Interviewer: The target is acylphosphatase from Bacteroidota, and the stretch used here, which may be one domain of it, reads: MKTVRLIIKGKVQGVFYRATAKDVADLTGVKGWVKNLPDNNVEITATATEETLQKFINWCKQGPPKARVDDVIVEELDLEEFNGFRIIR
The starting binder, a nanobody numbered straight along its chain, reads: EVQLVESGGGLVQPGGSLRLSCAASGFTITKYYMAWFRQAPGKEREGVSGILAAIDIAYYADSVKGRFTISSDNAKNTVYLQMNSLRPEDTAVYYCARNARFSTLELIPSNFDYWGKGTLVTVSS

Here is the predicted structure of the unmutated complex.
Amino acid sequence: MKTVRLIIKGKVQGVFYRATAKDVADLTGVKGWVKNLPDNNVEITATATEETLQKFINWCKQGPPKARVDDVIVEELDLEEFNGFRIIR
Amino acid sequence: EVQLVESGGGLVQPGGSLRLSCAASGFTITKYYMAWFRQAPGKEREGVSGILAAIDIAYYADSVKGRFTISSDNAKNTVYLQMNSLRPEDTAVYYCARNARFSTLELIPSNFDYWGKGTLVTVSS
Repeated sequence: MKTVRLIIKGKVQGVFYRATAKDVADLTGVKGWVKNLPDNNVEITATATEETLQKFINWCKQGPPKARVDDVIVEELDLEEFNGFRIIR
Repeated sequence: EVQLVESGGGLVQPGGSLRLSCAASGFTITKYYMAWFRQAPGKEREGVSGILAAIDIAYYADSVKGRFTISSDNAKNTVYLQMNSLRPEDTAVYYCARNARFSTLELIPSNFDYWGKGTLVTVSS
């Protein structure tokens, strides 16, 4: 189990990114949260096995149909447990 | 414009194999849940298999597990269905479809927003 912080850069707000990320997280077993940042990027904190995180990060690089993902910055964090995957305002 | 073009159908004897292709254009398959459905004469359209191409996660209906394999070539924007150990009850028109939402991997036709024209598979001696 690992925890990562993801910064999703591009046209990623107002395109259902957070809602779709929650759907993918729920299907794959990723726990954590997603929120919009003031700089128009999206931040995710995600906890799962390393294999599951790699699949989730791969999806994050694609995003939902209307998104344009220019970059995904990954930072490993100290392990943190979460109850489900939540969208934060 | 969005297109899904199926190919690879044909006549095959029981126990035989076919590989179906679904060439997609106008969108990128890695942003969607892609699926195969089939419809036999006089029956409702039913789900066969689906794939989240971005993360290579596949779903199979119970009737085809162990016999059919879904895959994708993301560089060619194409989804495949390898059908082995074919039976007469597999005779149907096979359709490729896409779904922009993936809250479930279940193959419910109303969740899919674009469909190909289909390719006929006939399994007969």
Structures and outcomes alike are computed, not measured: every ranking here rests on scores for how well predicted complexes fit together. Round one is I55N, in CDR2. How does it fare?

Designer: It ranks lower than the parent, so Ile55 stays. In the parent, the binder's Ile55 lies against the target's Lys55 and Trp59. The model finds no reliable placement for Asn55. A likely reason is polarity: asparagine gives up the greasy surface that isoleucine offers Trp59.

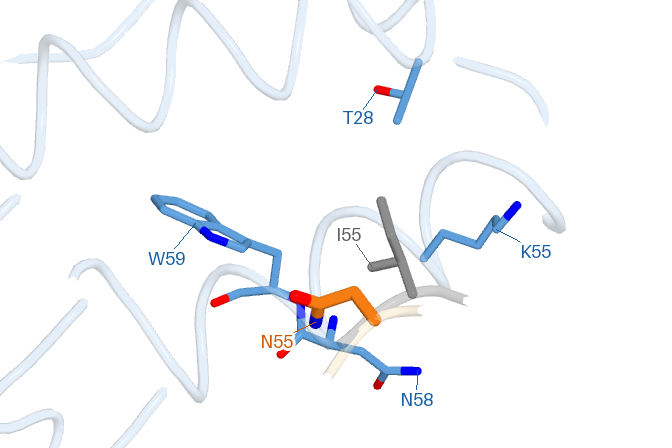
Close-up of I55N near the target's Lys55 and Trp59, with the old side chain in gray, the new one in orange and the target's residues in blue. In every panel, a dashed line is a polar contact in that particular model; the text counts only contacts that most of the models share.

Interviewer: Next door in CDR2 is A54P, tried on the same parent. What does that do?

Designer: It outperforms the parent in silico and becomes the new parent. Ala54 touches only the target's Trp59, while Pro54 covers Trp59 and reaches Gln62 as well. Its neighbor Ile55 shifts too, leaving Trp59 for the target's Val24 and Thr28. Proline's larger nonpolar surface probably suits this patch better than alanine's single methyl.

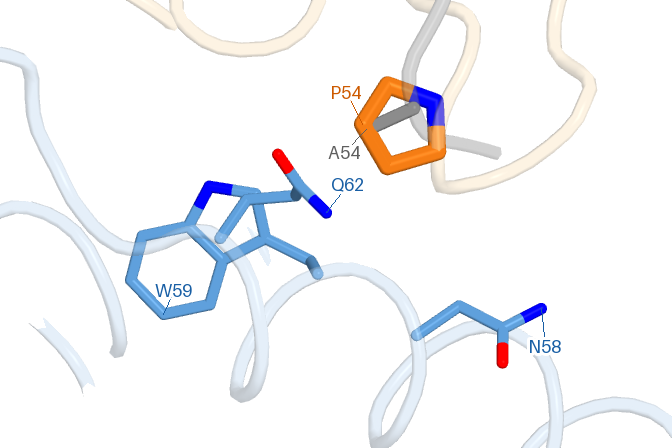
Close-up of A54P beside the target's Asn58, Trp59 and Gln62.

Interviewer: Now to CDR1 and Y32W, one aromatic ring for another.

Designer: The modelled interaction gets far weaker, and Tyr32 is kept. That tyrosine rests on the target's Pro65, whereas Trp32 has no dependable position in the prediction. Since both side chains are aromatic, the extra bulk of tryptophan is the likelier problem.

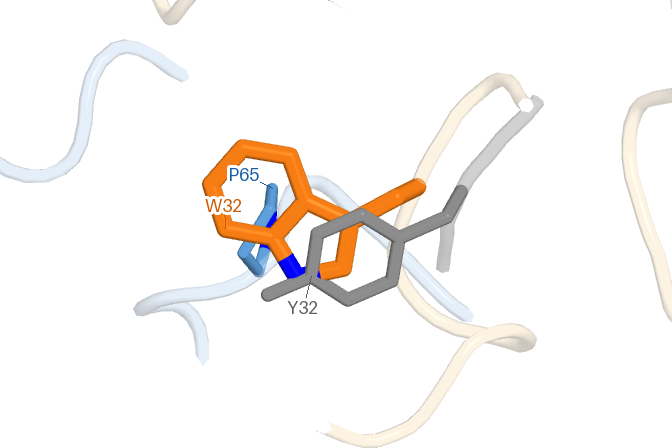
Close-up of Y32W at the target's Pro65.

Interviewer: CDR3 comes up next, with F102H.

Designer: A large predicted loss, so the parent doesn't change. Phe102 sits against the target's Thr20 and Val24, and the histidine that replaces it can't be placed with confidence. Histidine is more polar than phenylalanine, which may make it a poor partner for Val24.

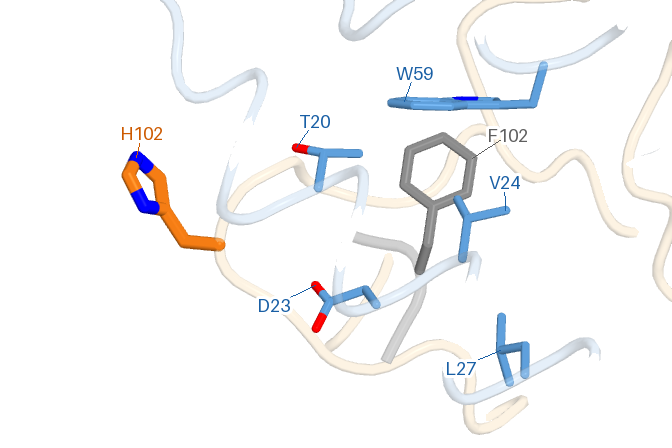
Close-up of F102H, laid onto the earlier design's pose, near the target's Thr20, Asp23 and Val24.

Interviewer: Then a pair, Y32I+D56T, with one mutation in CDR1 and one in CDR2.

Designer: Together they underperform by a wide margin in silico, and neither is kept. Tyr32 loses its aromatic ring over the target's Pro65. Asp56, which only grazes the target's Lys55, loses a negative charge that probably favors that lysine. Neither new side chain gets a trustworthy placement, and the round can't divide the blame.

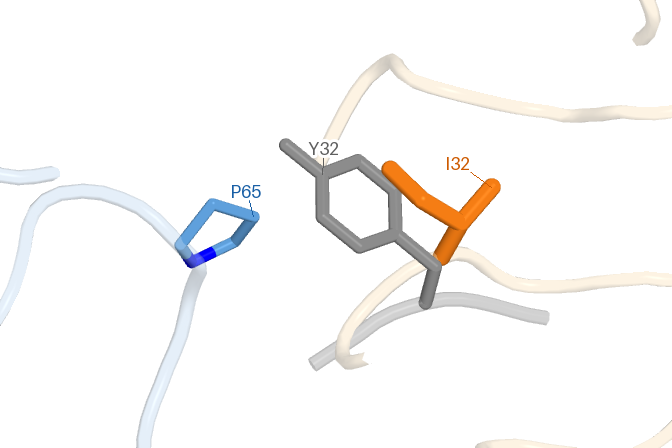
Close-up of Y32I at the target's Pro65.

Interviewer: Round six is I57M, at the far end of CDR2.

Designer: This one ranks higher, and M57 joins P54 in the parent. Ile57 has only marginal contact with the target's Leu27 and Thr28; Met57 lies firmly against both. The longer, flexible, nonpolar side chain presumably reaches what isoleucine can't.

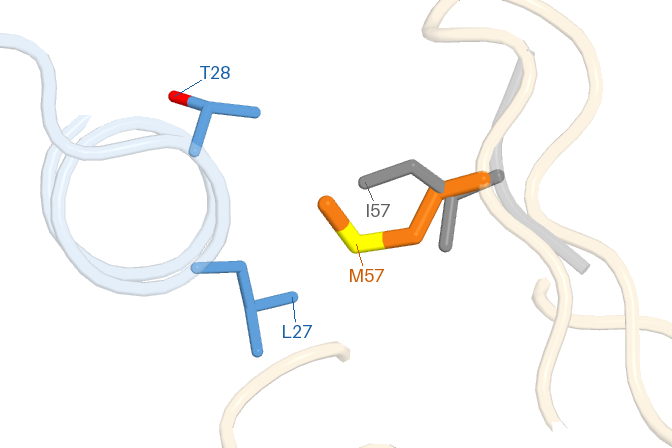
Close-up of I57M beside the target's Leu27 and Thr28.

Interviewer: Another pair follows, I55L+F102Y, across CDR2 and CDR3.

Designer: It's a draw: the predicted ranking hardly moves, and the parent stands. Leu55 keeps the contacts of Ile55 with the target's Val24, Thr28 and Lys55 and adds Trp59. Tyr102 holds on to Thr20 and Val24, just as Phe102 does. Elsewhere, Met57 lets go of Thr28. These swaps largely preserve size and character, which fits the flat result, though two opposite effects could also cancel.

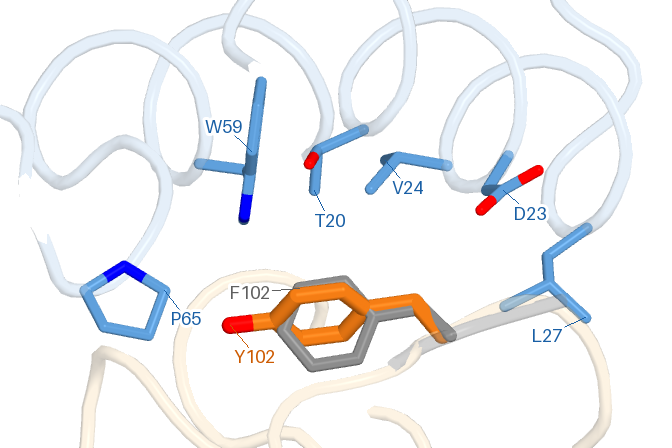
Close-up of F102Y near the target's Thr20, Asp23 and Val24.

Interviewer: What about P54Y+M57T, both in CDR2?

Designer: A steep predicted loss, so Pro54 and Met57 remain. The direct contacts don't explain it: Tyr54 touches the target's Asn58 along with Trp59 and Gln62, and Thr57 still meets Leu27 and Thr28. The damage shows in CDR1, where the side chain of Lys31 loses its hydrogen bonds to the backbone of the target's Pro64 and Ala67. Perhaps the bulkier Tyr54 disturbs that neighboring loop, but the pair leaves each mutation's share unknown.

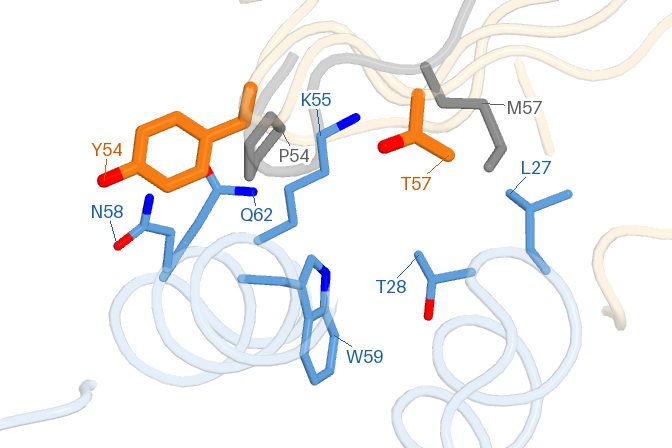
Close-up of P54Y+M57T near the target's Leu27, Thr28, Trp59 and Gln62.

Interviewer: Back to CDR3 for F102P+S103A.

Designer: The pair outperforms the parent in silico, and both mutations are carried forward. That is hard to read from the contacts. Phe102 packs against the target's Thr20 and Val24, while Pro102 merely skims Thr20, Asp23, Val24 and Leu27. Position 103 grazes Asp23 and Leu27 before and after. The gain may lie in the loop itself rather than in its touch on the target, and the round doesn't say which mutation matters.

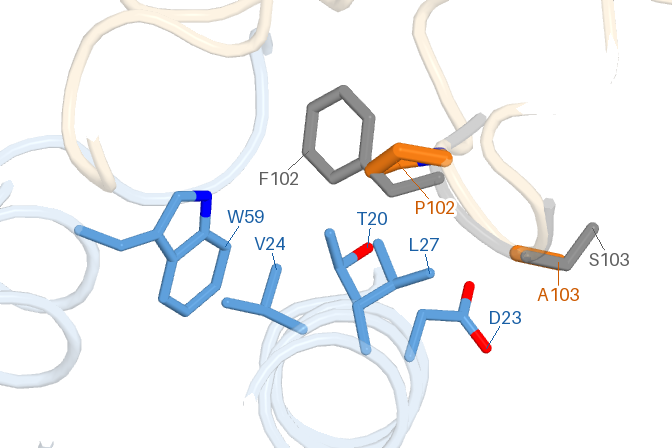
Close-up of F102P+S103A near the target's Thr20, Asp23, Val24 and Leu27.

Interviewer: D56W is next, on its own in CDR2.

Designer: It ranks far lower, and Asp56 is retained. The parent's aspartate has just a light contact with the target's Lys55, and Trp56 has no settled pose at all. Trading a negative charge for a large neutral ring beside a lysine is a plausible cause.

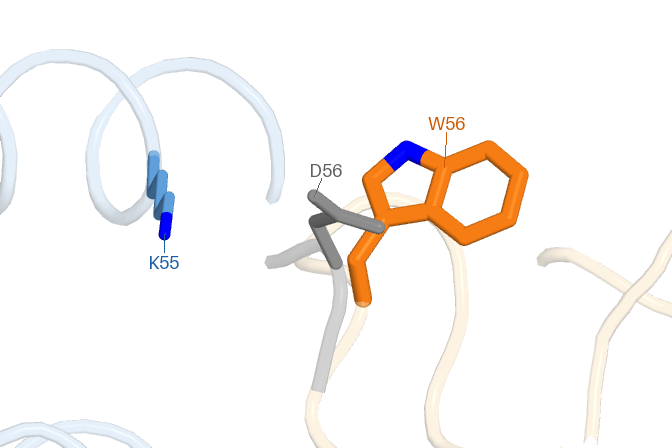
Close-up of D56W near the target's Lys55.

Interviewer: And L52R, at the start of the CDR2 region?

Designer: The modelled interaction becomes much weaker, so Leu52 stays. It only brushes the target's Leu27, yet the prediction can't place Arg52 convincingly. A long, charged side chain is probably a bad match for a nonpolar neighbor like Leu27.

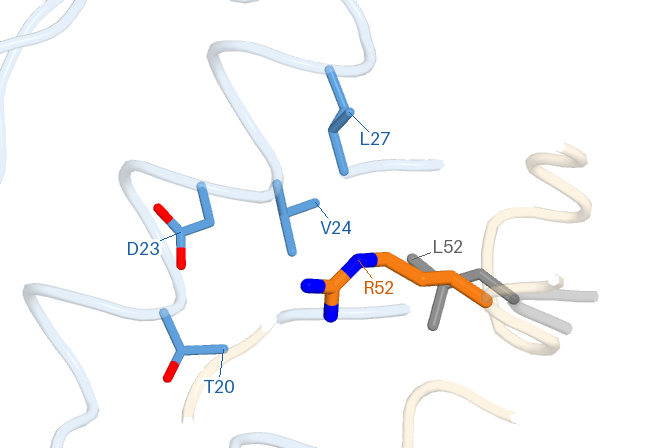
Close-up of L52R near the target's Asp23, Val24 and Leu27.

Interviewer: I55L returns, this time as K31S+I55L, with the first mutation in CDR1.

Designer: The combination underperforms in silico, and the parent is unchanged. The side chain of Lys31 hydrogen-bonds to the backbone of the target's Gln62, Pro64 and Ala67; Ser31 manages one hydrogen bond, to Gln62. Leu55 again adds contact with Trp59, while Pro54 loses Gln62. Serine's short reach is the likelier culprit, because I55L costs nothing visible when paired with F102Y, but this round doesn't isolate it.

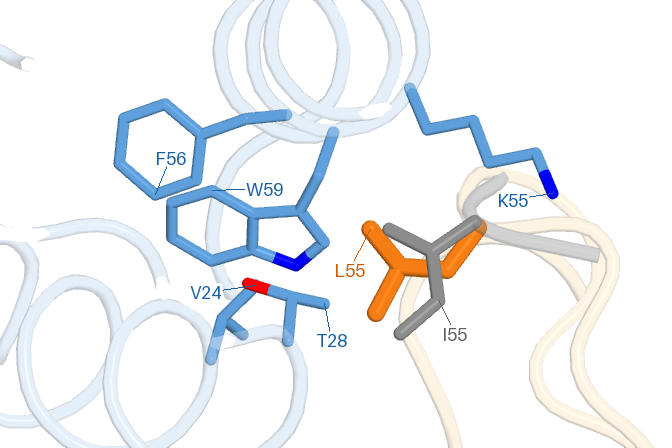
Close-up of I55L near the target's Val24, Thr28, Lys55 and Trp59.

Interviewer: Then A103P, right after Pro102 in CDR3.

Designer: A severe predicted loss; Ala103 is kept. Pro103 actually touches more, packing on the target's Thr20 where Ala103 only skims Asp23 and Leu27. So contact isn't the explanation. Two prolines in a row may stiffen the loop into a shape that serves the interface badly.

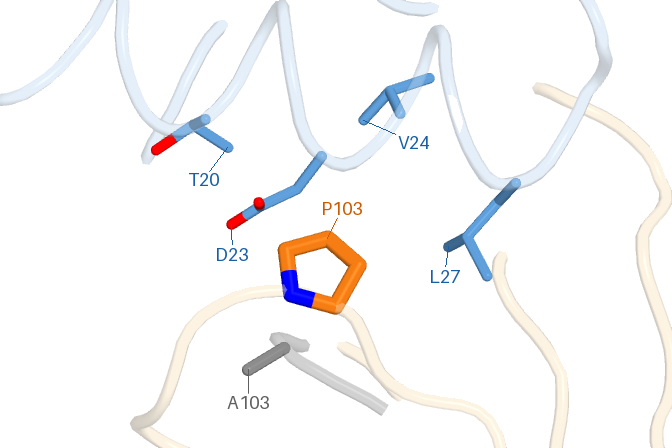
Close-up of A103P, with the old binder laid onto the new pose, near the target's Thr20, Asp23 and Leu27.

Interviewer: Position 32 in CDR1 comes round again with Y32L.

Designer: It ranks lower, though not as drastically as Y32W, and Tyr32 holds its place. Leu32 still rests on the target's Pro65, and there are new contacts nearby: Lys31 with Pro64, Arg101 with Ala19, Pro102 with Leu27. Even so, the prediction prefers tyrosine, perhaps because an aromatic ring suits Pro65 better than a branched aliphatic chain.

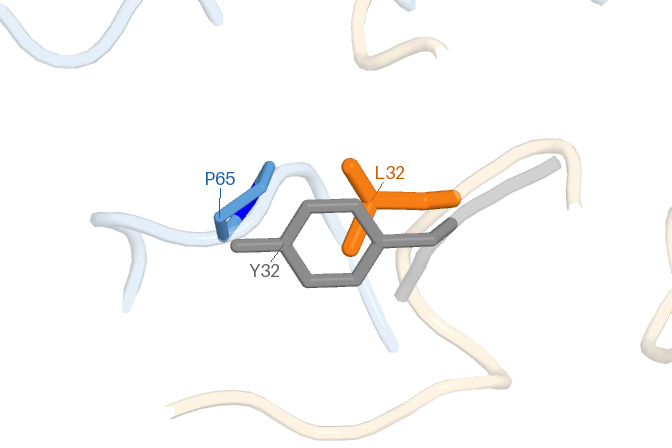
Close-up of Y32L at the target's Pro65.

Interviewer: I55F+P102Y puts aromatic rings in both CDR2 and CDR3.

Designer: The predicted interaction weakens dramatically, and neither mutation is adopted. Ile55 packs on the target's Val24, Thr28 and Lys55, and Pro102 lightly touches the helix around Val24; both replacements lack a credible pose. Phe55 may simply be too bulky for its spot. Tyr102 looks less suspect, since F102Y passes without harm alongside I55L, but the two aren't separated here.

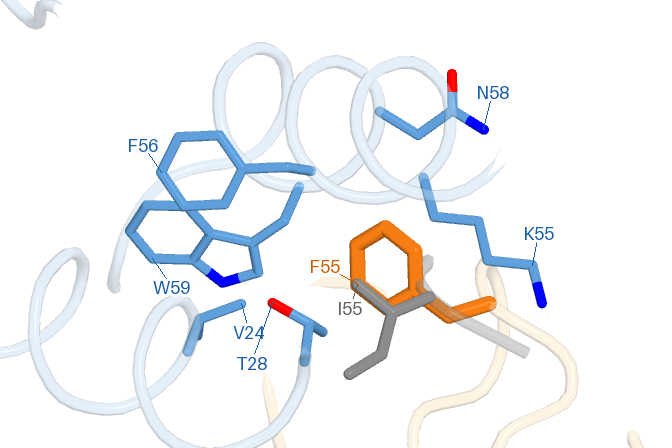
Close-up of I55F, laid onto the earlier design's pose, near the target's Val24, Thr28, Lys55 and Trp59.

Interviewer: L52I+I55L, then, which swaps the two residues' identities within CDR2.

Designer: A predicted gain, and both mutations enter the parent. Ile52 skims the target's Leu27 much as Leu52 does. Leu55 keeps Val24, Thr28 and Lys55 and picks up Trp59, while Leu105 in CDR3 gives up its contact with Leu27. The same Trp59 contact appears in earlier rounds that bring no gain, so it can't be the whole story. The pair may simply fit together better, but neither is tested alone on this parent.

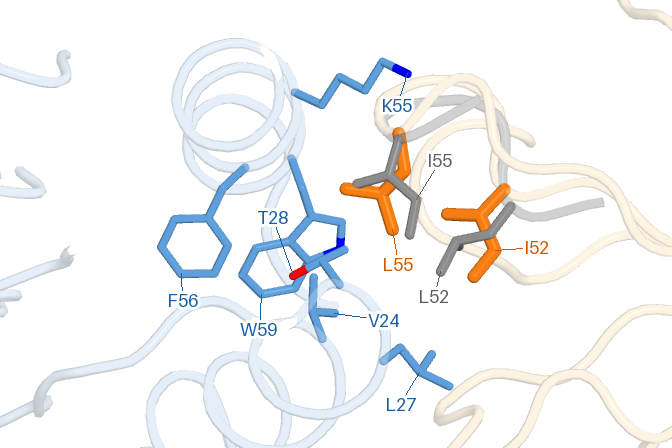
Close-up of L52I+I55L near the target's Val24, Leu27, Thr28 and Trp59.

Interviewer: With that parent, what does P102V do in CDR3?

Designer: Nothing much: the two rank about level in silico, and Pro102 remains. Val102 packs on the target's Val24, where Pro102 only grazes Asp23 and Leu27. One small nonpolar side chain replaces another, and the added contact buys no predicted advantage.

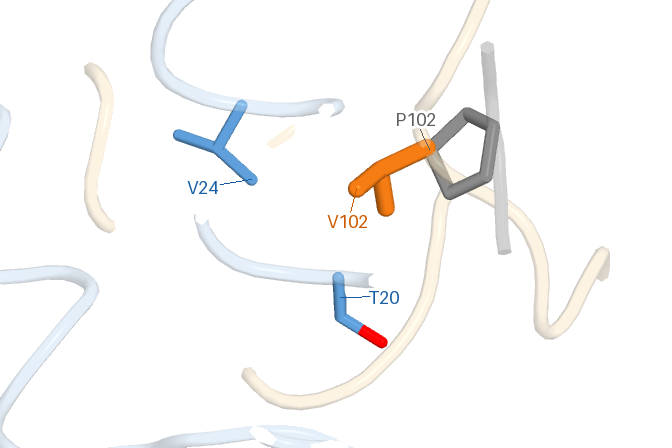
Close-up of P102V near the target's Thr20 and Val24.

Interviewer: And P102F, which puts back the starting residue?

Designer: Again the predicted ranking is essentially flat, and the parent keeps Pro102. Phe102 recovers its packing on the target's Thr20 and Val24, without any benefit. That makes it doubtful that F102P alone explains the gain of F102P+S103A, although CDR2 has changed since then.

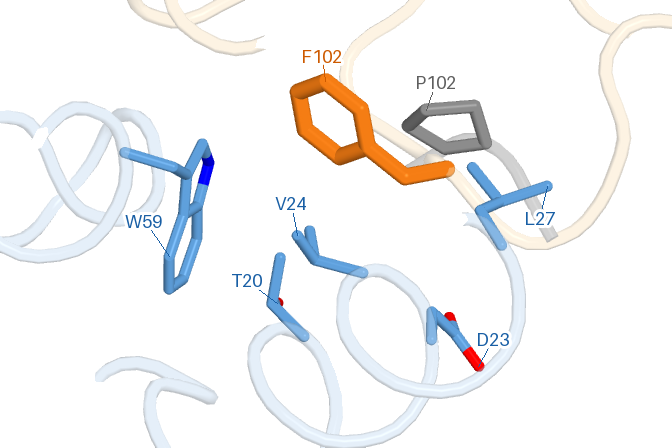
Close-up of P102F near the target's Thr20, Asp23 and Val24.

Interviewer: Where does that leave the best design?

Designer: It is the parent from L52I+I55L, carrying L52I, A54P, I55L, I57M, F102P and S103A, and it ranks far higher in silico than the start. Its sequence reads: EVQLVESGGGLVQPGGSLRLSCAASGFTITKYYMAWFRQAPGKEREGVSGIIAPLDMAYYADSVKGRFTISSDNAKNTVYLQMNSLRPEDTAVYYCARNARPATLELIPSNFDYWGKGTLVTVSS

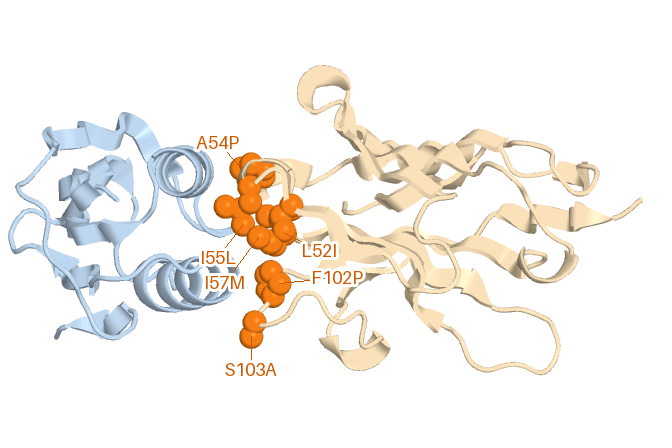
The whole final complex, with the target in pale blue, the binder in pale orange and the side chains that differ from the start as orange spheres.

Interviewer: So what does this target want from a binder?

Designer: The predictions favor a nonpolar CDR2 over the helices around the target's Val24, Thr28 and Trp59. Position 55 wants a midsized aliphatic side chain: isoleucine and leucine both serve, asparagine does not, and phenylalanine fares badly in a pair. Position 54 favors compact proline over alanine, and position 57 favors methionine over isoleucine. Tyr54 and Thr57 fail together, so neither is condemned alone. Position 52 accepts leucine or isoleucine but not arginine, and Asp56, beside the target's Lys55, is best left acidic.

In CDR1, Tyr32 on the target's Pro65 outranks every replacement tried, with isoleucine tested only in a pair. Lys31 holds the backbone of Gln62, Pro64 and Ala67, and shortening it looks costly, though that too comes from a pair. Thr30, never mutated, hydrogen-bonds to Gln62.

CDR3 is more forgiving at position 102, where proline, valine and phenylalanine rank alike, but histidine is best avoided. At 103, keep alanine and avoid proline. Arg101, also never mutated, forms a modelled salt bridge with the target's Asp23 and seems worth keeping. The wider caution is that more contact doesn't guarantee a better prediction: A103P and P54Y+M57T both add some and still rank far lower.